Editing an antibody Fv against a DUF1971 domain-containing protein

A loop glutamate, set between an alanine and a histidine, is the most distinctive residue of this site on a DUF1971 domain-containing protein from Sphingomonadales. Nearby lie a proline leading into a short helix and a patch of strand bearing arginine, isoleucine and phenylalanine. All structures and binding changes here are computed, and none is measured.

Target sequence: MSDPAALPASAAPYRKIGPFDATTLPSGLRAEHRLKEDVWGKLELLEGSVDFVWDDGRTANRHRLTTGNIQWVTPTTPHHLEVSAPFRLTIEFWK

Starting Fv: VH: DVKLQESGGGLVQPGGSLKLSCAASGFTFSDYYMSWVRQTPEKRLEWVAYIVASGKRTYYPDTVKGRFTISRDNAKNTLYLQMNSLKEDTAMYYCARLDSSDDGVGVFDVWGAGTTVTVSS VL: DIQMTQSPSSLSASLGGKVTITCKASQDIMGFLAWYQHKPGKGPRLLIHYADTLEPGIPSRFSGSGSGRDYSFSISNLEPEDIATYYCLQYYNGYTFGGGTKLEIK

Computed backbone of the complex, before any changes:
Amino acid sequence: MSDPAALPASAAPYRKIGPFDATTLPSGLRAEHRLKEDVWGKLELLEGSVDFVWDDGRTANRHRLTTGNIQWVTPTTPHHLEVSAPFRLTIEFWK
Amino acid sequence: DVKLQESGGGLVQPGGSLKLSCAASGFTFSDYYMSWVRQTPEKRLEWVAYIVASGKRTYYPDTVKGRFTISRDNAKNTLYLQMNSLKEDTAMYYCARLDSSDDGVGVFDVWGAGTTVTVSS
Amino acid sequence: DIQMTQSPSSLSASLGGKVTITCKASQDIMGFLAWYQHKPGKGPRLLIHYADTLEPGIPSRFSGSGSGRDYSFSISNLEPEDIATYYCLQYYNGYTFGGGTKLEIK
Repeated sequence: MSDPAALPASAAPYRKIGPFDATTLPSGLRAEHRLKEDVWGKLELLEGSVDFVWDDGRTANRHRLTTGNIQWVTPTTPHHLEVSAPFRLTIEFWK
Repeated sequence: DVKLQESGGGLVQPGGSLKLSCAASGFTFSDYYMSWVRQTPEKRLEWVAYIVASGKRTYYPDTVKGRFTISRDNAKNTLYLQMNSLKEDTAMYYCARLDSSDDGVGVFDVWGAGTTVTVSS
Repeated sequence: DIQMTQSPSSLSASLGGKVTITCKASQDIMGFLAWYQHKPGKGPRLLIHYADTLEPGIPSRFSGSGSGRDYSFSISNLEPEDIATYYCLQYYNGYTFGGGTKLEIK
């Protein structure tokens, strides 16, 4: 379905946070943030929709995620989430 | 060795201004989000500001918004805090690095030793 | 704004003993809680993030636990170097420190 850019074949999940909804999403995820150098994030939309926004200056930087979508987050790449509709999502960290 | 060294503290009158600096070494400064946190005379710790790695976005609590400006010069590995309209701002001011932690939200992982600001007439 | 109530404000214990410090948040912070050690003349030192995850290089005699609004921090086998003030930090919504706990060792 979605392809994690540059995820090493040896990488494995080590932490999962959530589920979050529009009222429980940490404020730091609505602000620009980034993961550590050796960490990937796997964001899974369980219900509803949320906007994922890359903050690294790329063109076409906004992605509407809907139920069942998975968005991979690459190490050190700034991003944030924007909320305009109900949702439930989880984030799983890999290294 | 990761090191943060604050400077620029001092005595200032109410309504005055002061600019703090923080020299960073031992890590790639331009890759990290940076922040200021202060300790009041009552020993309370209070977050004051943070700035993203590029310098394009800044964040403040309501207590200082509009009066304080965080900025950075990535070519000089230096973080700044411009403080205006000083009043109940007496504190030890710490420069702190935000670590993009493995829980997705940053925390203050490396701190300097602080610089003291005293607002007194 | 999320308020953090840290207890006790000060505490005294014997070398080799164990102490526990608590923080209560005004709302569910979903585990986004850190613990800091602060000694005079130095900047605070991060010990634990996400309620129970020790930072690299922090001895295992330091531990954290909790969920929801209620969090605990413990130091076992107390050593003289543990004399400090300890702070919790919620980082779920903005940043709010607890009021601190001054630890003295007899």

Numbering is sequential along each chain. Binder residues are marked VH or VL, and unmarked residues belong to the target. At the start, VH Tyr33, Val52, Arg57 and Tyr59 surround the glutamate, Glu32, while CDR-L3 follows the stretch from Thr24 to Ser27.

One would expect the VH G104N variant to bind more weakly than the starting design. The CDR-H3 glycine only grazes Leu29, His33, Leu35 and Phe93, whereas asparagine packs against Leu29, and VH Asp102 gains a hydrogen bond to Tyr14. A polar amide may be poorly suited to these largely hydrophobic surroundings, or the loop may need the flexibility of glycine. The edit is dropped.

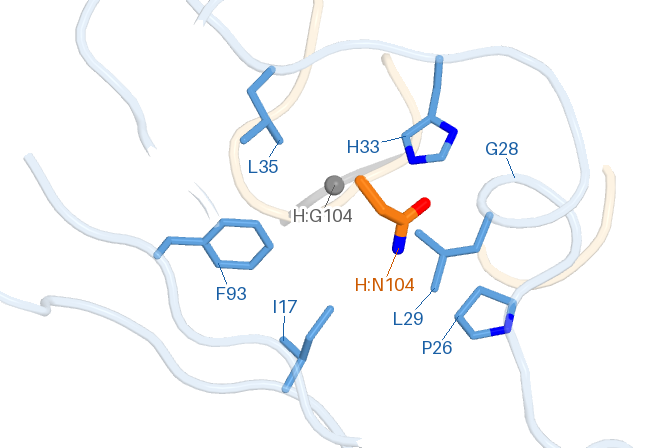
VH G104N near Leu29, His33, Leu35 and Phe93, with the old side chain in gray, the new one in orange and target residues in blue. Each close-up shows one of several predicted models, with close polar atoms joined by dashes; a bond that most other predictions lack is treated as absent in the text.

It seems from the model that VL M30S is unfavorable to binding. Methionine in CDR-L1 rests on Phe20, which the short, polar serine hardly reaches, and VH Arg57 stops packing on Glu32. The loss of nonpolar cover for the phenylalanine ring is a plausible cause, and methionine stays.

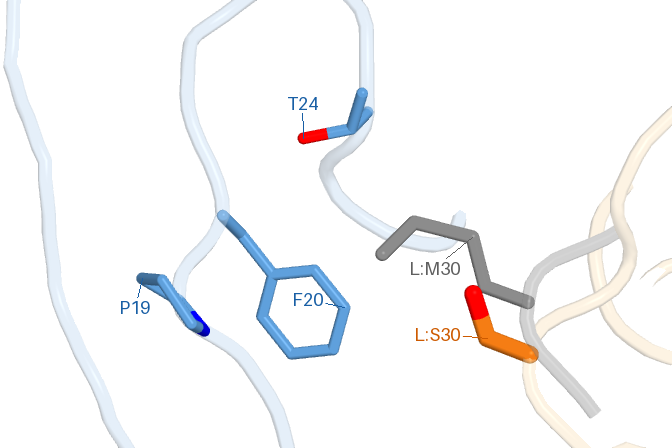
VL M30S beside Pro19, Phe20 and Thr24.

Taken together, VH S101A and D103K are predicted to bind far less tightly than the best design so far. In the original CDR-H3, VH Ser101 brushes Lys36 and VH Asp103 brushes Arg15, Ile17 and Phe93. The variant yields no reliable pose, so its contacts cannot be read. Repulsion between the new lysine and Arg15 is conceivable, but neither edit is tested alone, and both are discarded.

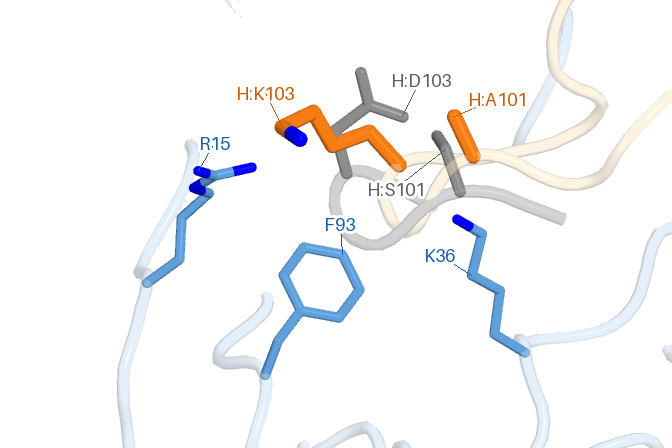
VH S101A and D103K with Arg15, Lys36 and Phe93.

VL Y92T seems not to matter for predicted binding. The CDR-L3 tyrosine packs on Thr24 and Pro26 and hydrogen bonds to the Thr24 backbone, while threonine keeps only the main-chain bond to Ser27. Neighboring contacts also shift, and new packing by VH Val105 on Pro26, VL Met30 on Gly18 and VL Phe32 on Ile17 may offset the missing ring. Tyrosine is retained.

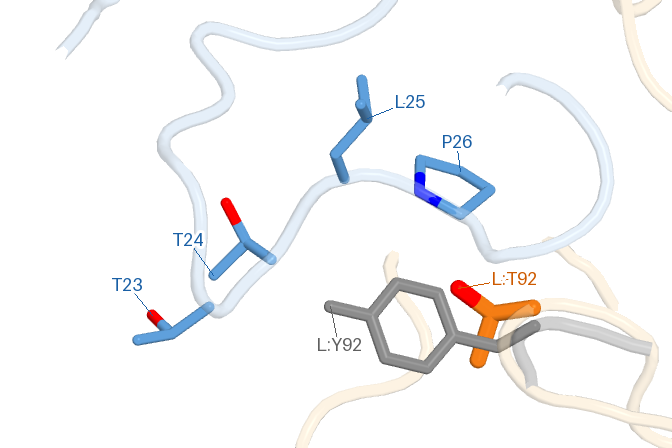
VL Y92T alongside the stretch from Thr23 to Pro26.

When VL Y50H and Y92F are modeled together, the stability of the complex is about unchanged. Histidine in CDR-L2 keeps the tyrosine's packing on Arg15 but loses Ile17, which VL Phe32 picks up. Phenylalanine in CDR-L3 still covers Thr24 and Pro26, without the hydrogen bond to Thr24. As with threonine, the hydroxyl of VL Tyr92 appears dispensable. Neither edit is kept.

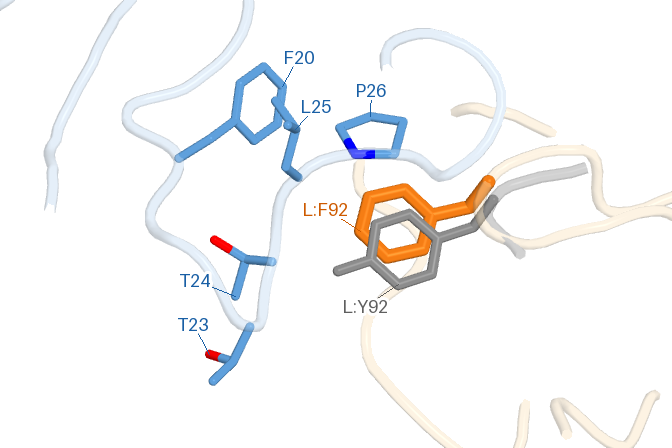
VL Y92F with Phe20 and the stretch from Thr23 to Pro26.

With VL N93Q, the best design so far is outperformed in the prediction. Asparagine in CDR-L3 packs on Ser27 and hydrogen bonds to it. Glutamine, longer by a methylene, bonds to the backbone of Leu25 and Ser27, and VL Phe32 gains packing on Ile17. The extra reach probably lets the amide meet the main chain where the target loop enters the helix. This edit is carried forward.

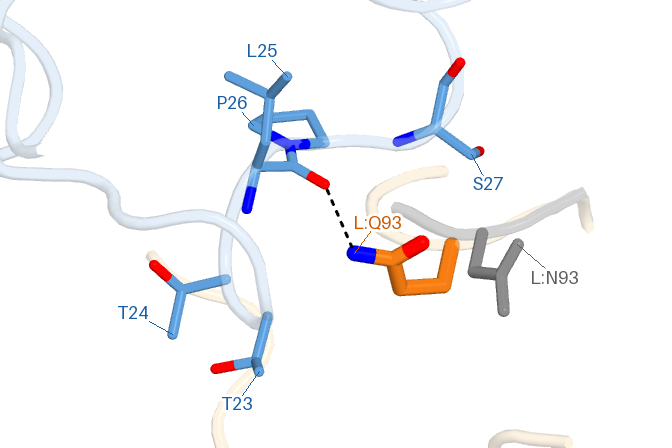
VL N93Q beside the stretch from Thr23 to Ser27.

The VH V52H variant is expected to bind more weakly than the best design so far. Valine in CDR-H2 packs on Glu32, and histidine does the same while adding a hydrogen bond. However, VH Tyr59 loses its packing on Ala31. The glutamate already has polar partners, so another may add too little to pay for fitting a ring into this crowded spot. Valine stays.

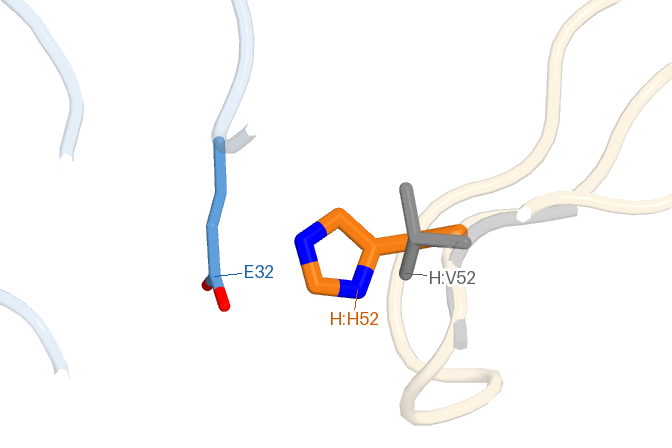
VH V52H at Glu32, with the old binder superimposed on the new pose.

Placed in the best design so far, VH V105Y appears inconsequential for computed binding. The CDR-H3 valine now rests on Leu29, and tyrosine spreads over Pro26, Gly28, Leu29 and His33, while the backbone of VH Gly104 bonds to His33. In exchange, VH Ser100 leaves Leu35 and VH Asp102 loses a salt bridge to Lys95. The large ring may disturb the loop as much as it helps, and it is not adopted.

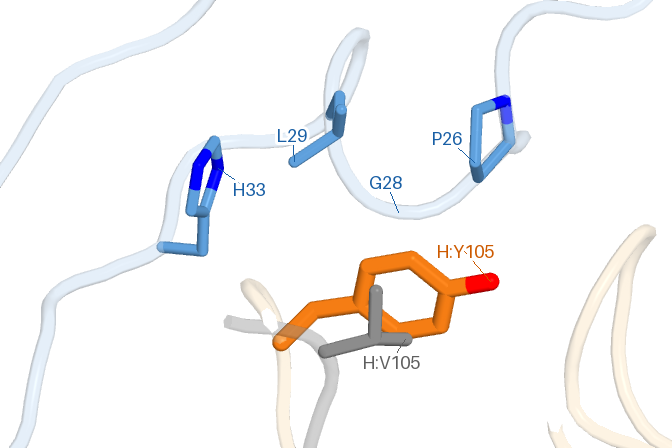
VH V105Y with Pro26, Gly28, Leu29 and His33.

Taken alone, VL T53V may well bind as tightly as the best design so far, according to the model. Threonine in CDR-L2 hydrogen bonds to Arg15, whereas valine, similar in shape but without a hydroxyl, makes only glancing contact. That bond seems to be worth little, perhaps because water can replace it. Threonine remains.

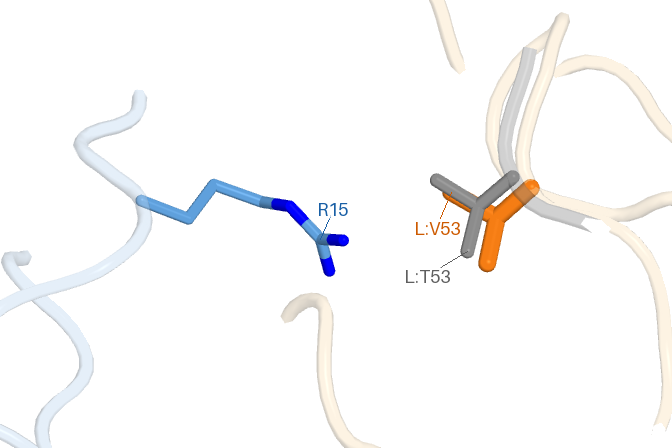
VL T53V next to Arg15.

VL G94W seems to make little difference to predicted binding. Tryptophan preserves the backbone hydrogen bond that this CDR-L3 glycine makes to Ser27 and adds packing on the same residue. There is evidently room for bulk, but a small polar serine probably offers the ring little hydrophobic reward. The edit is left out.

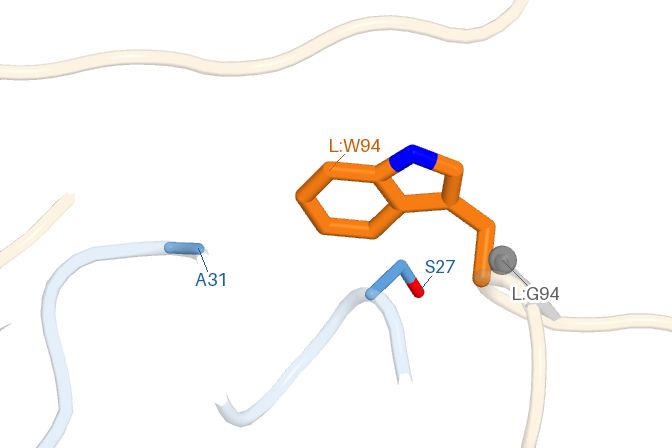
VL G94W near Ser27 and Ala31.

When VH Y59N is modeled, the complex is about as stable as before. The CDR-H2 tyrosine packs on Ala31 and hydrogen bonds to the Glu32 backbone, while asparagine makes no lasting contact with the target. The salt bridge from VH Asp102 to Lys95 also disappears. The contacts do not explain why these losses are tolerated, and tyrosine is kept.

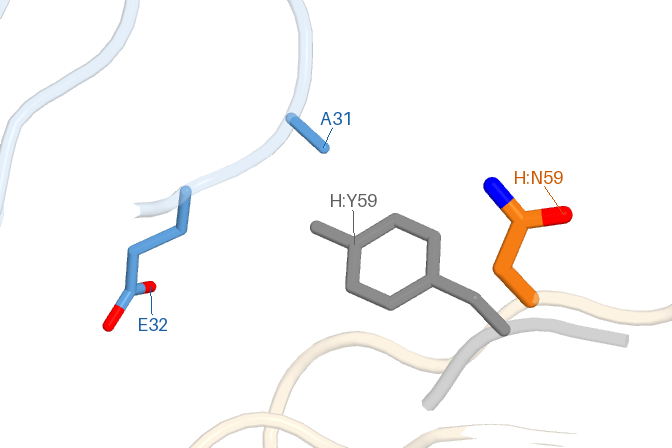
VH Y59N with Ala31 and Glu32.

Against VH G104P, the best design so far remains the better predicted binder. Proline packs on Pro26 in place of the glycine's light contacts, and VL Phe32 reaches Phe20, but VH Asp102 loses its links to Tyr14 and Lys95. Since polar asparagine and rigid, nonpolar proline both fare worse, the position probably needs the small size or backbone freedom of glycine, which stays.

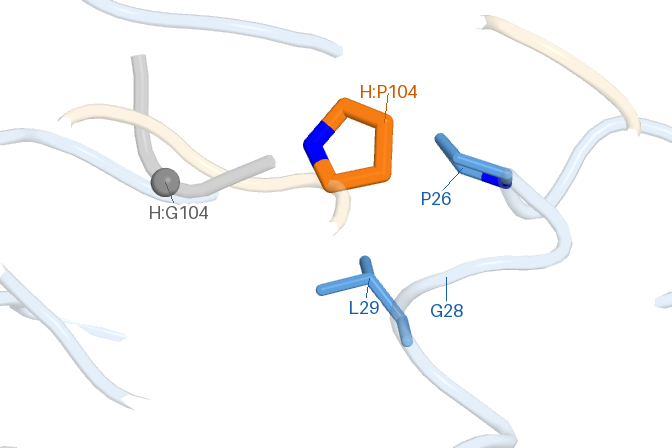
VH G104P near Pro26, Gly28 and Leu29, with the old binder superimposed on the new pose.

One would expect the VH V105I variant to bind more tightly than the best design so far. Isoleucine keeps the valine's contact with Leu29 and extends to Pro26. VL Phe32 also gains packing on Phe20, and VL Gln93 on Pro26. A modest aliphatic extension seems to fill the space beside the helix without the loop contacts that tyrosine sacrifices. The edit is carried forward.

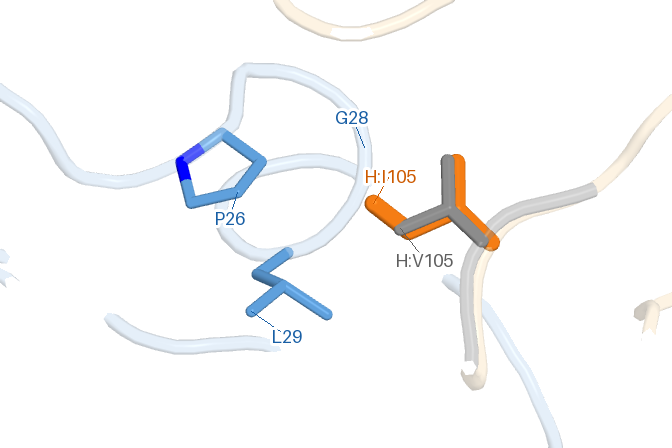
VH V105I with Pro26, Gly28 and Leu29.

It seems that VH K56R is neutral for modeled binding. Neither lysine nor arginine at this CDR-H2 position holds a contact with the target, and the charge is unchanged. Packing by VH Arg57 on Glu32 and VL Tyr50 on Ile17 lapses without evident cost. Lysine is retained.

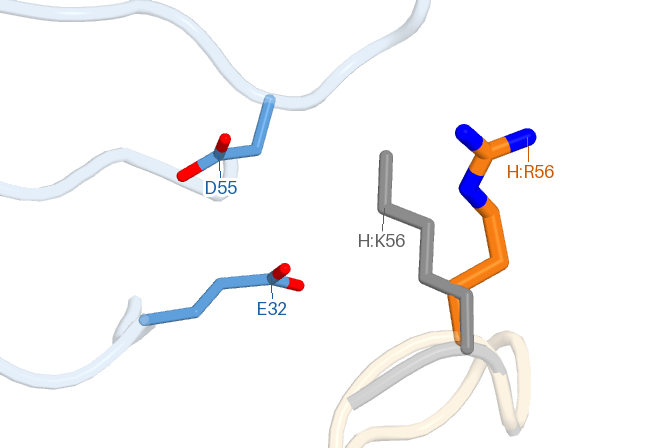
VH K56R with Glu32 and Asp55.

In combination, VH R57L and G104N are predicted to bind far less tightly than the best design so far. The CDR-H2 arginine forms salt bridges with Glu32 and Asp55 and a hydrogen bond to His80, of which leucine keeps none, merely packing on Glu32. Asparagine again rests on Leu29, and VH Asp102 loses its backbone bond to Tyr14. Leaving the acidic pair without its positive partner is probably costly, but VH G104N is already unfavorable alone, so the shares cannot be separated. Both edits are dropped.

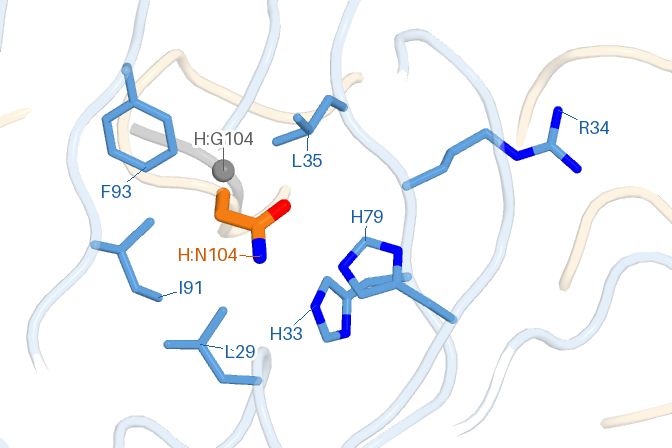
VH G104N among Leu29, His33, Leu35 and Phe93.

VH Y50W seems to leave predicted binding much as it is. The CDR-H2 tyrosine just skims Ala31 and Glu32, and the larger tryptophan settles against Ala31. Packing is lost between VH Arg57 and Glu32, VL Tyr50 and Ile17, and VL Gln93 and Pro26, which may cancel the gain. The edit is not taken up.

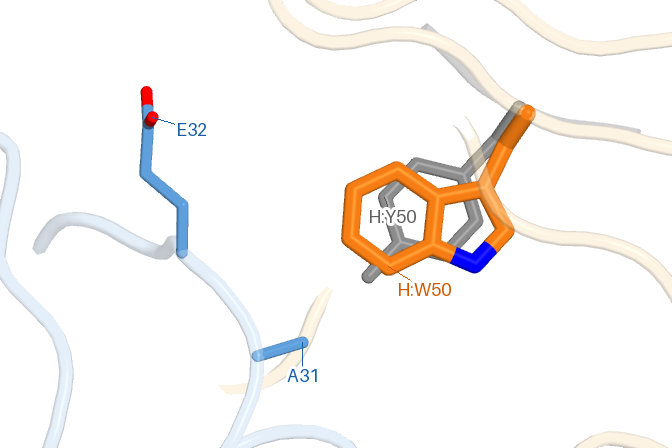
VH Y50W beside Ala31 and Glu32.

When VH S101D and D103F are modeled together, the complex is stabilized. VH Asp101, like the serine before it, only brushes Lys36. VH Phe103 packs on Arg15, Ile17 and Phe93, which the old aspartate scarcely reaches, and VH Ile105 adds Gly28. The gain comes despite losses that include the salt bridge from VH Asp99 to Lys36. An aromatic ring suits hydrophobic side chains and the flat face of an arginine, making it the likelier contributor, although neither edit is isolated. Both are carried forward.

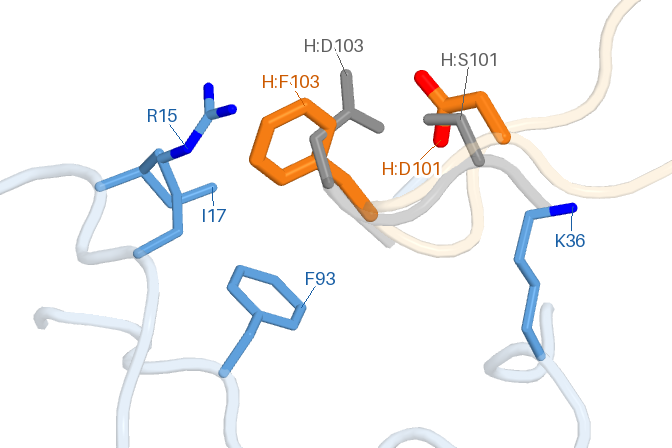
VH S101D and D103F with Arg15, Ile17, Lys36 and Phe93.

Set against VH Y59F, the best design so far is by far the better predicted binder. Phenylalanine keeps the packing on Ala31 but lacks the hydroxyl that bonds to the Glu32 backbone. That bond alone cannot explain the drop, because asparagine also loses it with little effect. A retained ring may shield the backbone from water without giving it a partner, or the intervening edits may matter. Tyrosine stays.

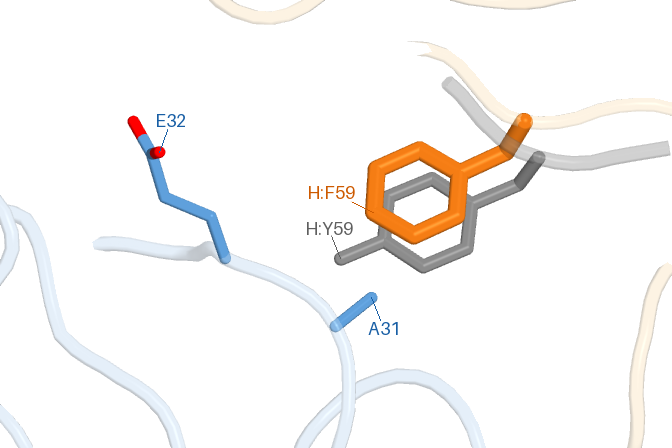
VH Y59F with Ala31 and Glu32.

The best design overall carries VL N93Q with VH S101D, D103F and V105I. It is predicted to bind far better than the starting design, and its interface is modeled with confidence.

Final Fv: VH: DVKLQESGGGLVQPGGSLKLSCAASGFTFSDYYMSWVRQTPEKRLEWVAYIVASGKRTYYPDTVKGRFTISRDNAKNTLYLQMNSLKEDTAMYYCARLDSDDFGIGVFDVWGAGTTVTVSS VL: DIQMTQSPSSLSASLGGKVTITCKASQDIMGFLAWYQHKPGKGPRLLIHYADTLEPGIPSRFSGSGSGRDYSFSISNLEPEDIATYYCLQYYQGYTFGGGTKLEIK

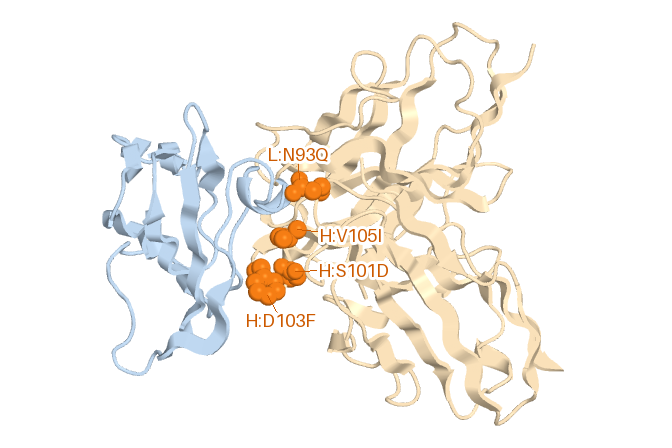
The whole final complex, with the target in pale blue, the binder in pale orange and side chains that differ from the start as orange spheres.

For this target, the predictions favor hydrophobic side chains in CDR-H3 with polar groups on either side. They favor a medium aliphatic residue at VH 105 against Pro26, Gly28 and Leu29, and an aromatic at VH 103 over Arg15, Ile17 and Phe93, tested only alongside VH Asp101. Between them, VH 104 is best left as glycine. Around Glu32, the favored set is VH Tyr33 for hydrogen bonding, compact VH Val52, VH Tyr59 and, probably, positively charged VH Arg57, which also reaches Asp55. CDR-L3 does best with a long amide at VL 93 that reaches the Leu25 backbone, flanked by main-chain bonds to Ser27, and VL 30 prefers methionine to serine.

The predictions disfavor asparagine or proline at VH 104, histidine at VH 52, phenylalanine at VH 59 and the pairing of VH Ala101 with Lys103. Larger rings at VH 50, VH 105 and VL 94 add contact without improving predicted binding.